Mutating a minibinder against a bacterial DUF503 domain-containing protein

The target, a bacterial DUF503 domain-containing protein, had this sequence: MHVGTCEIRLRLHQIDSLKAKRGICKSLVAQLRNRFNVSVSEVEHLDSKEYLGLGIGSVSSSKAVIDQSFMRILEVLSDDRRFEVEDYAQTYL

The starting binder, 76 residues long, had this one: MEEKLIKILEGLDTKQLKKAIYYLLPYQGRGKFKSKMSKEELIEFIKNFVEEALKNGKISKDDLEEIINFFKEALQ

The two are predicted to dock like this:
Amino acid sequence: MHVGTCEIRLRLHQIDSLKAKRGICKSLVAQLRNRFNVSVSEVEHLDSKEYLGLGIGSVSSSKAVIDQSFMRILEVLSDDRRFEVEDYAQTYL
Amino acid sequence: MEEKLIKILEGLDTKQLKKAIYYLLPYQGRGKFKSKMSKEELIEFIKNFVEEALKNGKISKDDLEEIINFFKEALQ
């Protein structure tokens, strides 16, 4: 059994309020949960209008399946015009 | 092998080069981007990462061949 985590820091564009950021965060978290077999939530930068810190977890019998999920998630995030992927780190337990 | 990789990378745009870097996630464990990295900076990042990963044993020569083949497909 493999358990992997991925932490991602997104830099947000033109966000004027924490309320606007929370809307983006809720939409993004729901999208990722629906498209991928992962647990995801905001775990860092909760009080920042400039950054959104995601924590993502996945469990599988195959490390390659987890790797592919994280690679695909990063690709989806990099295609979104509302933010940029600035930092990411993965860890296996 | 380095020349083959560089030729492929030179054929990619900046969006494709960023995707290539995400493909390296299983081997690097961590990545950082500066805003507005140029194409040349992205290529140099990949080259330096691959060289260091080979030196440190994080990837094998067989792993590199798989990486190169994936990058060829990403050009499509």

The site on the target combined a helical face, from Lys63 to Asp79, with strand residues Arg9 and Glu84 through Tyr92. All structures and binding changes described here were computed, not measured in the lab. Each design was built on the best one so far, called the template, and compared with it.

The first design had arginine in place of Thr14, glycine in place of Leu25 and valine in place of Ser35. When introduced into the starting binder, these mutations improved predicted binding. The start had no reliable modelled pose. Now Val35, in the binder's loop, rested against the target's Val85 and Tyr88 and formed a backbone hydrogen bond with Glu86. In the binder's second helix, Gly25 grazed the target's Tyr88 and Gln90, while Arg14 had no steady partner. Valine plausibly suited the nonpolar patch, but the credit could not be divided. This design became the template.

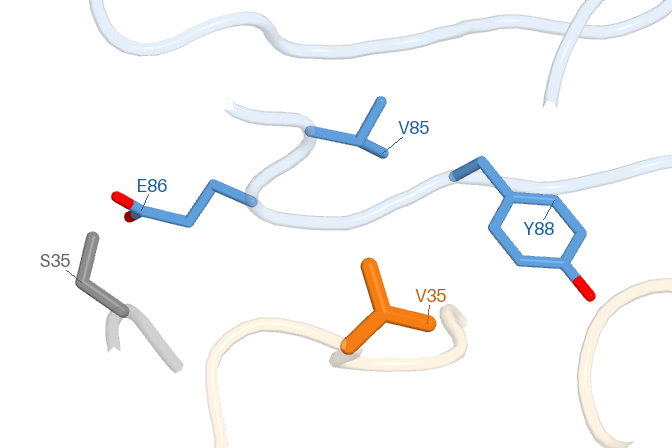
Valine in place of Ser35 near target Val85, Glu86 and Tyr88, with the binders overlaid, the old side chain gray, the new one orange and target residues blue. The close-ups each come from a single predicted structure, whose polar contacts are dashed; only those that persist from model to model count as bonds in the text.

Next came glutamate in place of Lys19 and phenylalanine in place of Tyr22, both in the second helix. Judged against the template, they diminished predicted binding. Lys19 had lain against the target's Glu75, where another acid could be repelled. Tyr22 had nestled among the target's Leu74, Glu75, Ser78 and Tyr88 and hydrogen-bonded to Ser78, using a hydroxyl that phenylalanine lacks. Either change might explain why the pose became uncertain.

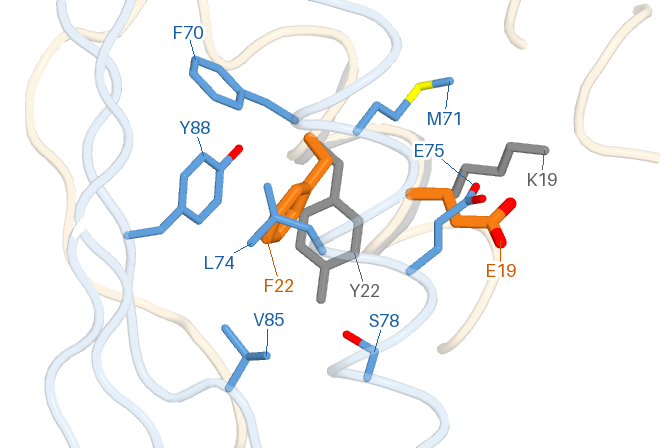
Phenylalanine in place of Tyr22 and glutamate in place of Lys19, overlaid on the template's pose near target Leu74, Glu75, Ser78 and Tyr88.

Histidine in place of Lys18, in the same helix, had a strongly unfavorable effect on computed binding. Lys18 had only brushed the target's Glu84, so its contacts did not explain the loss of a reliable pose. A positive charge near that acidic surface may have mattered.

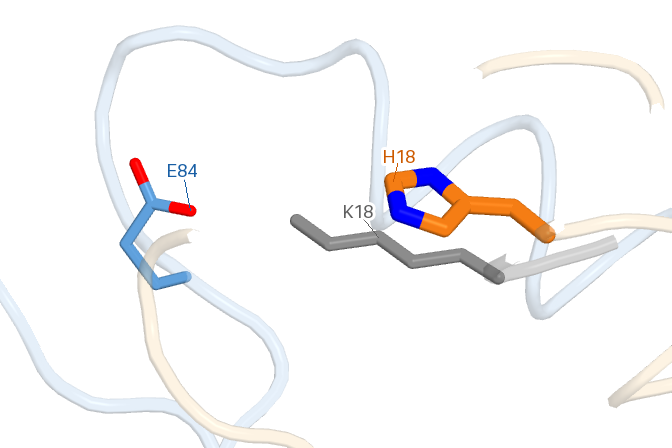
Histidine in place of Lys18, beside target Glu84.

A design with phenylalanine in place of Tyr22, proline in place of Gly29 and lysine in place of Phe70 was expected to bind far less tightly than the template. It could not be placed with confidence. Loop residue Gly29 had just reached the target's Gln90, and Phe70, in the binder's fourth helix, its Met71. Besides the missing hydroxyl, a stiffened loop or a charge at a nonpolar position could have contributed.

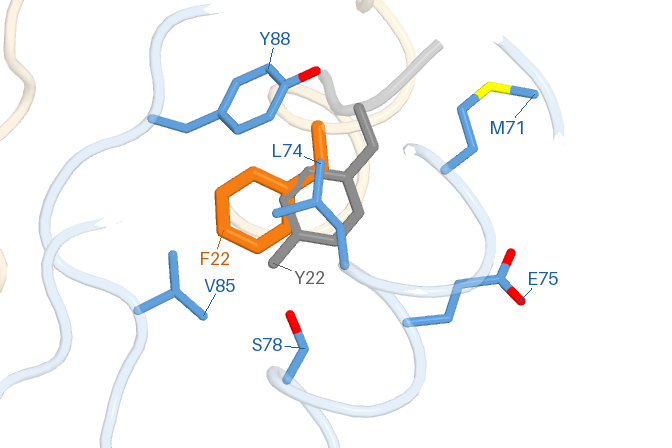
Phenylalanine in place of Tyr22, with target Met71, Leu74, Glu75, Ser78, Val85 and Tyr88.

With glycine in place of Lys19, isoleucine in place of Phe33 and leucine in place of Lys34, predicted affinity sank far below the template's. Phe33 had leaned on the target's Tyr88 and paired with its backbone, while Lys34 had skimmed the target's Glu86 and Asp87. No dependable pose remained. Removing two lysines facing acidic residues was one possible cause, and reshaping the loop was another.

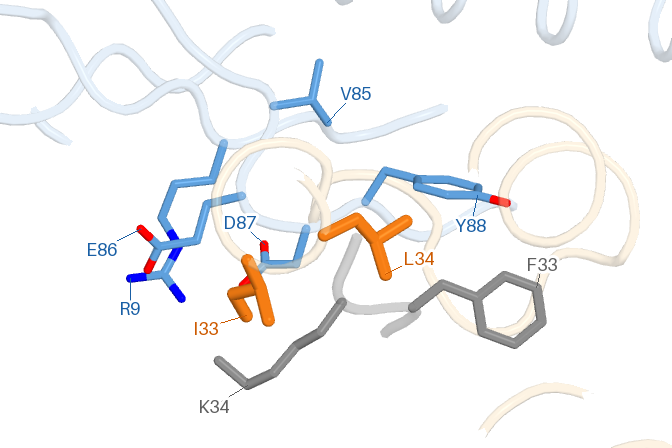
Isoleucine in place of Phe33 and leucine in place of Lys34, overlaid on the template's pose near target Glu86, Asp87 and Tyr88.

Asparagine in place of both Lys15 and Lys18, with threonine in place of Gly29, was predicted to reduce affinity greatly compared with the template. The pose became unreliable. Lys15, in the second helix, had formed a salt bridge with the target's Asp79, which neutral asparagine cannot do. The other two positions had made only glancing contacts, though changing Lys18 alone had already proved costly.

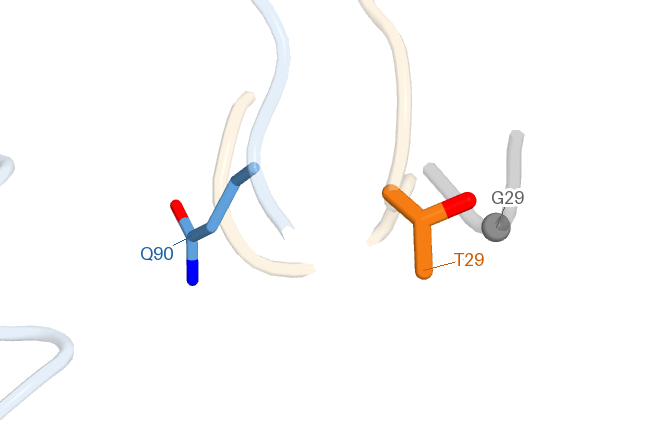
Threonine in place of Gly29, beside target Gln90.

Introducing arginine in place of Lys15, histidine in place of Lys19 and tryptophan in place of Phe33 impaired predicted binding. Arginine preserved the charge that had faced the target's Asp79, but mostly neutral histidine offered its Glu75 less attraction, and tryptophan may have crowded its Tyr88. Without a trustworthy pose, these remained guesses.

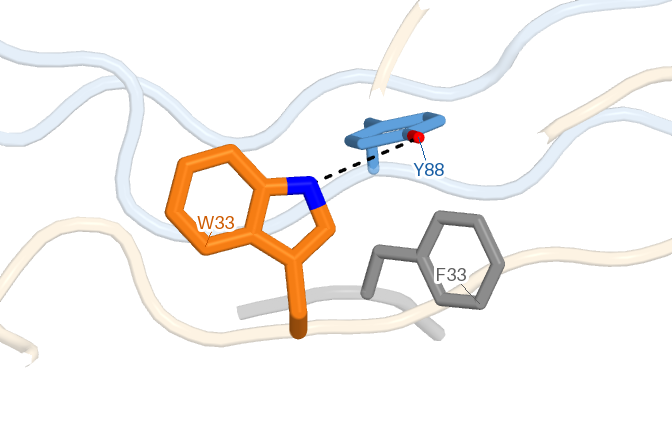
Tryptophan in place of Phe33, beside target Tyr88.

Serine in place of Lys19 and phenylalanine in place of Gln28 sharply diminished computed binding relative to the template. Gln28, in the second helix, had touched the target's Ala89 and hydrogen-bonded to the backbone of its Tyr88 and Gln90. A phenyl ring cannot supply those bonds, and serine removed the charge beside the target's Glu75. Again no convincing pose emerged.

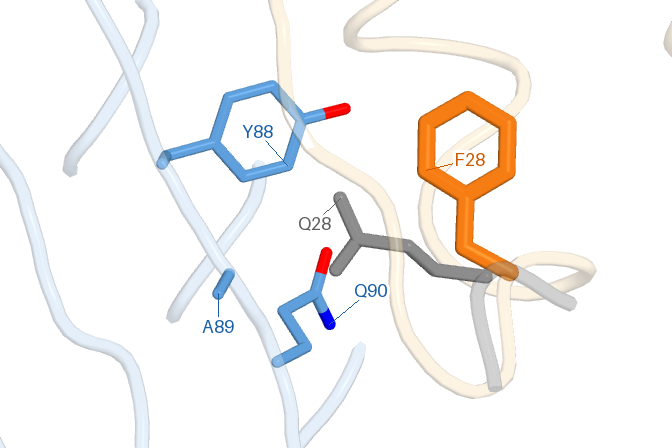
Phenylalanine in place of Gln28, with target Tyr88, Ala89 and Gln90.

Methionine in place of Phe33 with threonine in place of Lys36 was roughly neutral for predicted binding. Met33 kept both the packing and the backbone bond with the target's Tyr88, so an aromatic ring appeared dispensable here. Thr36 still lay against the target's Glu84 and Glu86, without lysine's like charge near its Arg11. Possibly offsetting that relief, the binder's Gln28 lost its bonds to the target backbone and Lys32 came away from the target's Tyr88. The template stayed unchanged.

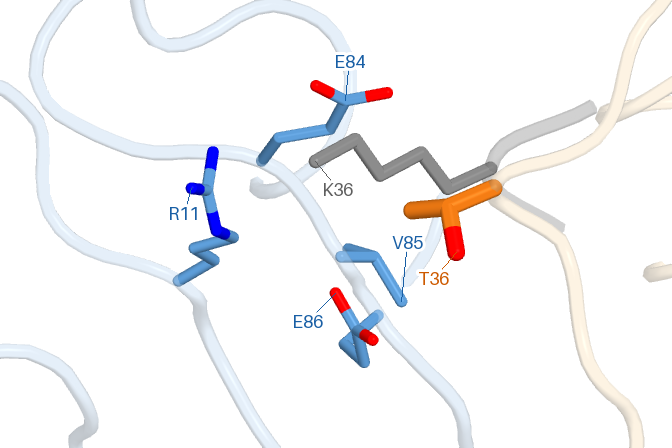
Threonine in place of Lys36, with target Arg11, Glu84, Val85 and Glu86.

The design with asparagine in place of Val35 was expected to bind less tightly than the template. Valine had sat against the target's Val85 and Tyr88 while its backbone paired with Glu86, and the polar replacement gave no reliable pose. As a lone mutation, this was good evidence that the patch favored a nonpolar side chain.

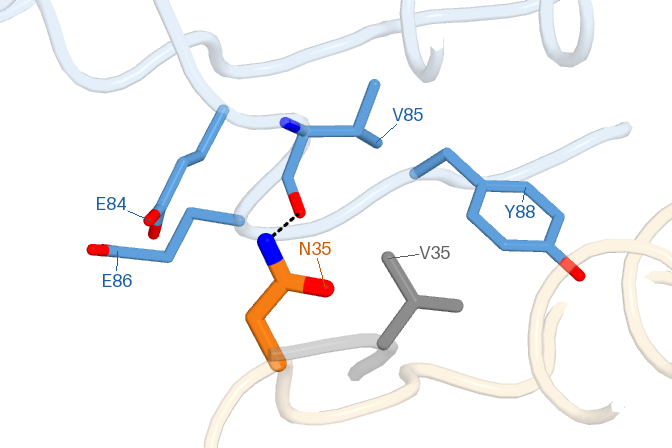
Asparagine in place of Val35, with target Glu84, Val85, Glu86 and Tyr88.

With tryptophan in place of Tyr22 and arginine in place of Lys34, computed affinity fell well below the template's, by a large margin. The binder could no longer be positioned reliably. Arginine kept the charge near the target's Glu86 and Asp87, making tryptophan the likelier cause: it is bulkier than tyrosine and lacks the hydroxyl that had reached the target's Ser78.

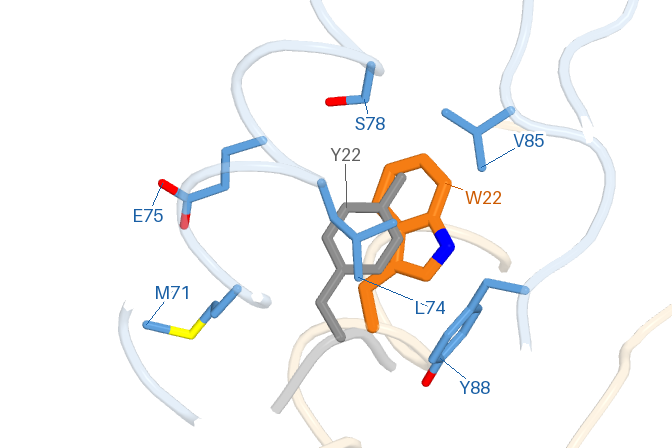
Tryptophan in place of Tyr22, with target Met71, Leu74, Glu75, Ser78, Val85 and Tyr88.

Serine in place of Tyr22, leucine in place of Tyr23 and tyrosine in place of Gly25 were together predicted to reduce affinity severely. The pose was again doubtful. The second helix had given up the ring beside the target's Leu74 and another that had rested on its Met71. It had also gained bulk where glycine had approached the target's Tyr88 and Gln90, perhaps causing a clash.

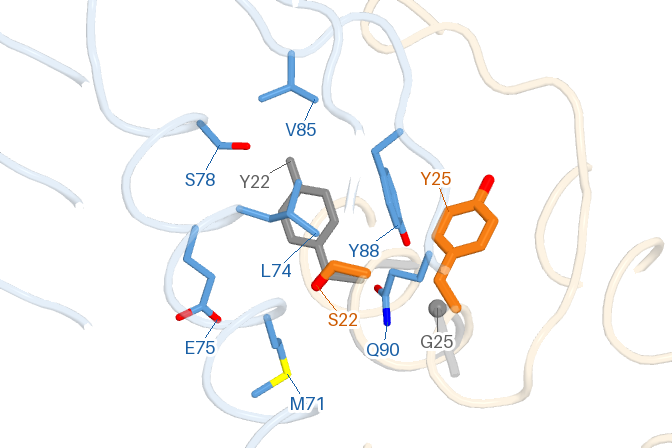
Serine in place of Tyr22 and tyrosine in place of Gly25, overlaid on the template's pose near target Leu74, Ser78, Tyr88 and Gln90.

When arginine in place of Lys19 and alanine in place of Lys36 were introduced, predicted binding improved. Arg19 kept the packing on the target's Glu75 and added a salt bridge to it. Ala36 removed the like charge near the target's Arg11 and made a backbone hydrogen bond with Glu86, extending the pairing along that strand. The binder's Arg30 also settled against the target's Thr91. These gains apparently outweighed the loss of Tyr22's packing on Ser78 and Gln28's bonds to the target backbone. Both mutations entered the template.

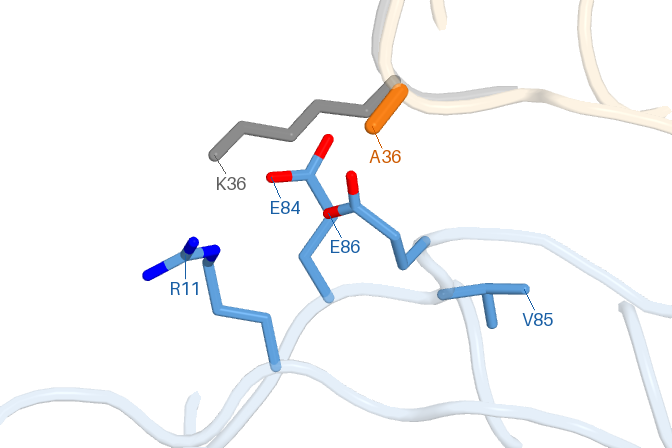
Alanine in place of Lys36, with target Arg11, Glu84, Val85 and Glu86.

Judged against this new template, glycine in place of Arg30 improved computed binding. Arginine's contact with the target's Thr91 gave way to light touches on its Gln90 and Tyr92, and the binder's Lys32 left the target's Asp87. The contacts did not account for the gain, although glycine may have let the loop bend more easily. The mutation was carried forward.

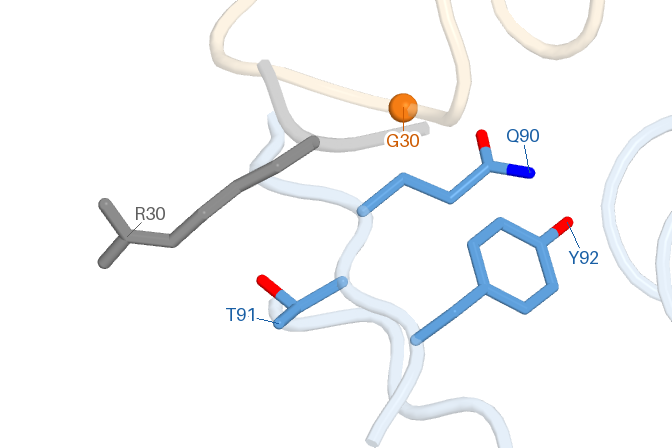
Glycine in place of Arg30, with target Gln90, Thr91 and Tyr92.

Glycine in place of Tyr22 with tyrosine in place of Phe33 was highly unfavorable for predicted binding. No credible pose was found. Glycine removed the side chain that had touched the target's Leu74, Glu75 and Tyr88 and bonded to Ser78, and it tends to destabilize helices. That seemed more disruptive than a hydroxyl added beside the target's Tyr88, though the two were not separated.

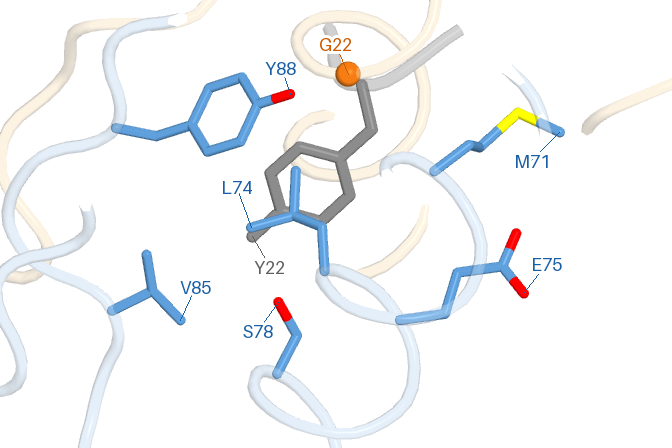
Glycine in place of Tyr22, with target Met71, Leu74, Glu75, Ser78, Val85 and Tyr88.

A design with isoleucine in place of Leu9, asparagine in place of Ile21 and lysine in place of Gly31 was expected to bind more tightly than the template. Position 9, in the first helix, had no steady target contact before or after. Ile21, in the second, had barely reached the target's Tyr88, whereas Asn21 hydrogen-bonded to it through both side chain and backbone. Lys31 only grazed the target's Tyr88 and Ala89, but Gly30 took over Gly31's backbone bond to Gln90, and Lys32 returned to the target's Asp87. The new bonds plausibly helped, though no mutation was tested alone. All three were kept.

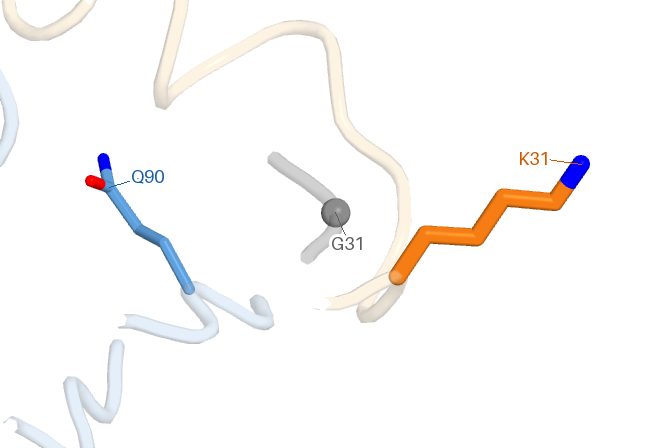
Lysine in place of Gly31, beside target Gln90.

This was the best design overall, with a confidently modelled interface and far better predicted binding than the start. Its sequence was: MEEKLIKIIEGLDRKQLKRANYYLGPYQGGKKFKVAMSKEELIEFIKNFVEEALKNGKISKDDLEEIINFFKEALQ

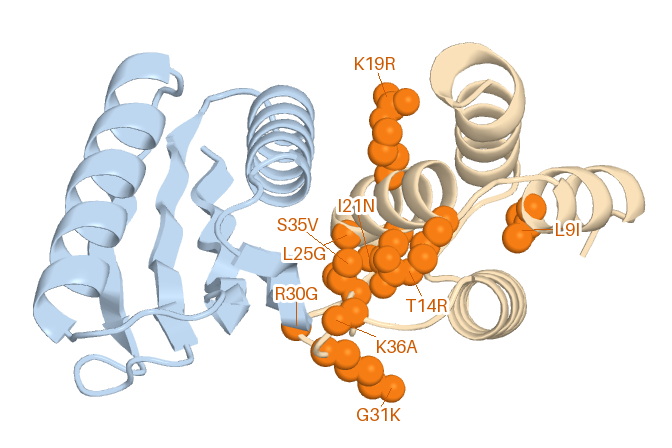
The whole final complex, with the target pale blue, the binder pale orange and side chains that differ from the start as orange spheres.

The predictions favored a binder that engaged both the target's helix and its strand. On the binder's second helix, Arg14, Lys15 and Arg19 formed salt bridges with the target's Glu84, Asp79 and Glu75, and Lys18 was best retained. Tyr22 supplied a ring against the target's Leu74 and Tyr88 and a hydroxyl for Ser78. Every design that replaced it fared worse, although each also carried other mutations. The binder's Tyr23 and Phe70 covered the target's Met71, Pro26 met Asp67, and polar Asn21 and Gln28 bonded to Tyr88 and Gln90.

Along the strand, the predictions favored a loop whose backbone paired with the target's: Gly30 with Gln90, Phe33 with Tyr88, and Val35 and Ala36 with Glu86. That suggested glycine at binder position 30, phenylalanine or perhaps methionine at 33, a nonpolar side chain at 35 and a small, uncharged one at 36. The clearest things to avoid were histidine at 18 and asparagine at 35. Combined mutations also argued, less firmly, against losing the positive charge at 15 or 19, adding bulk at 25, or placing a positive charge near the target's Arg11.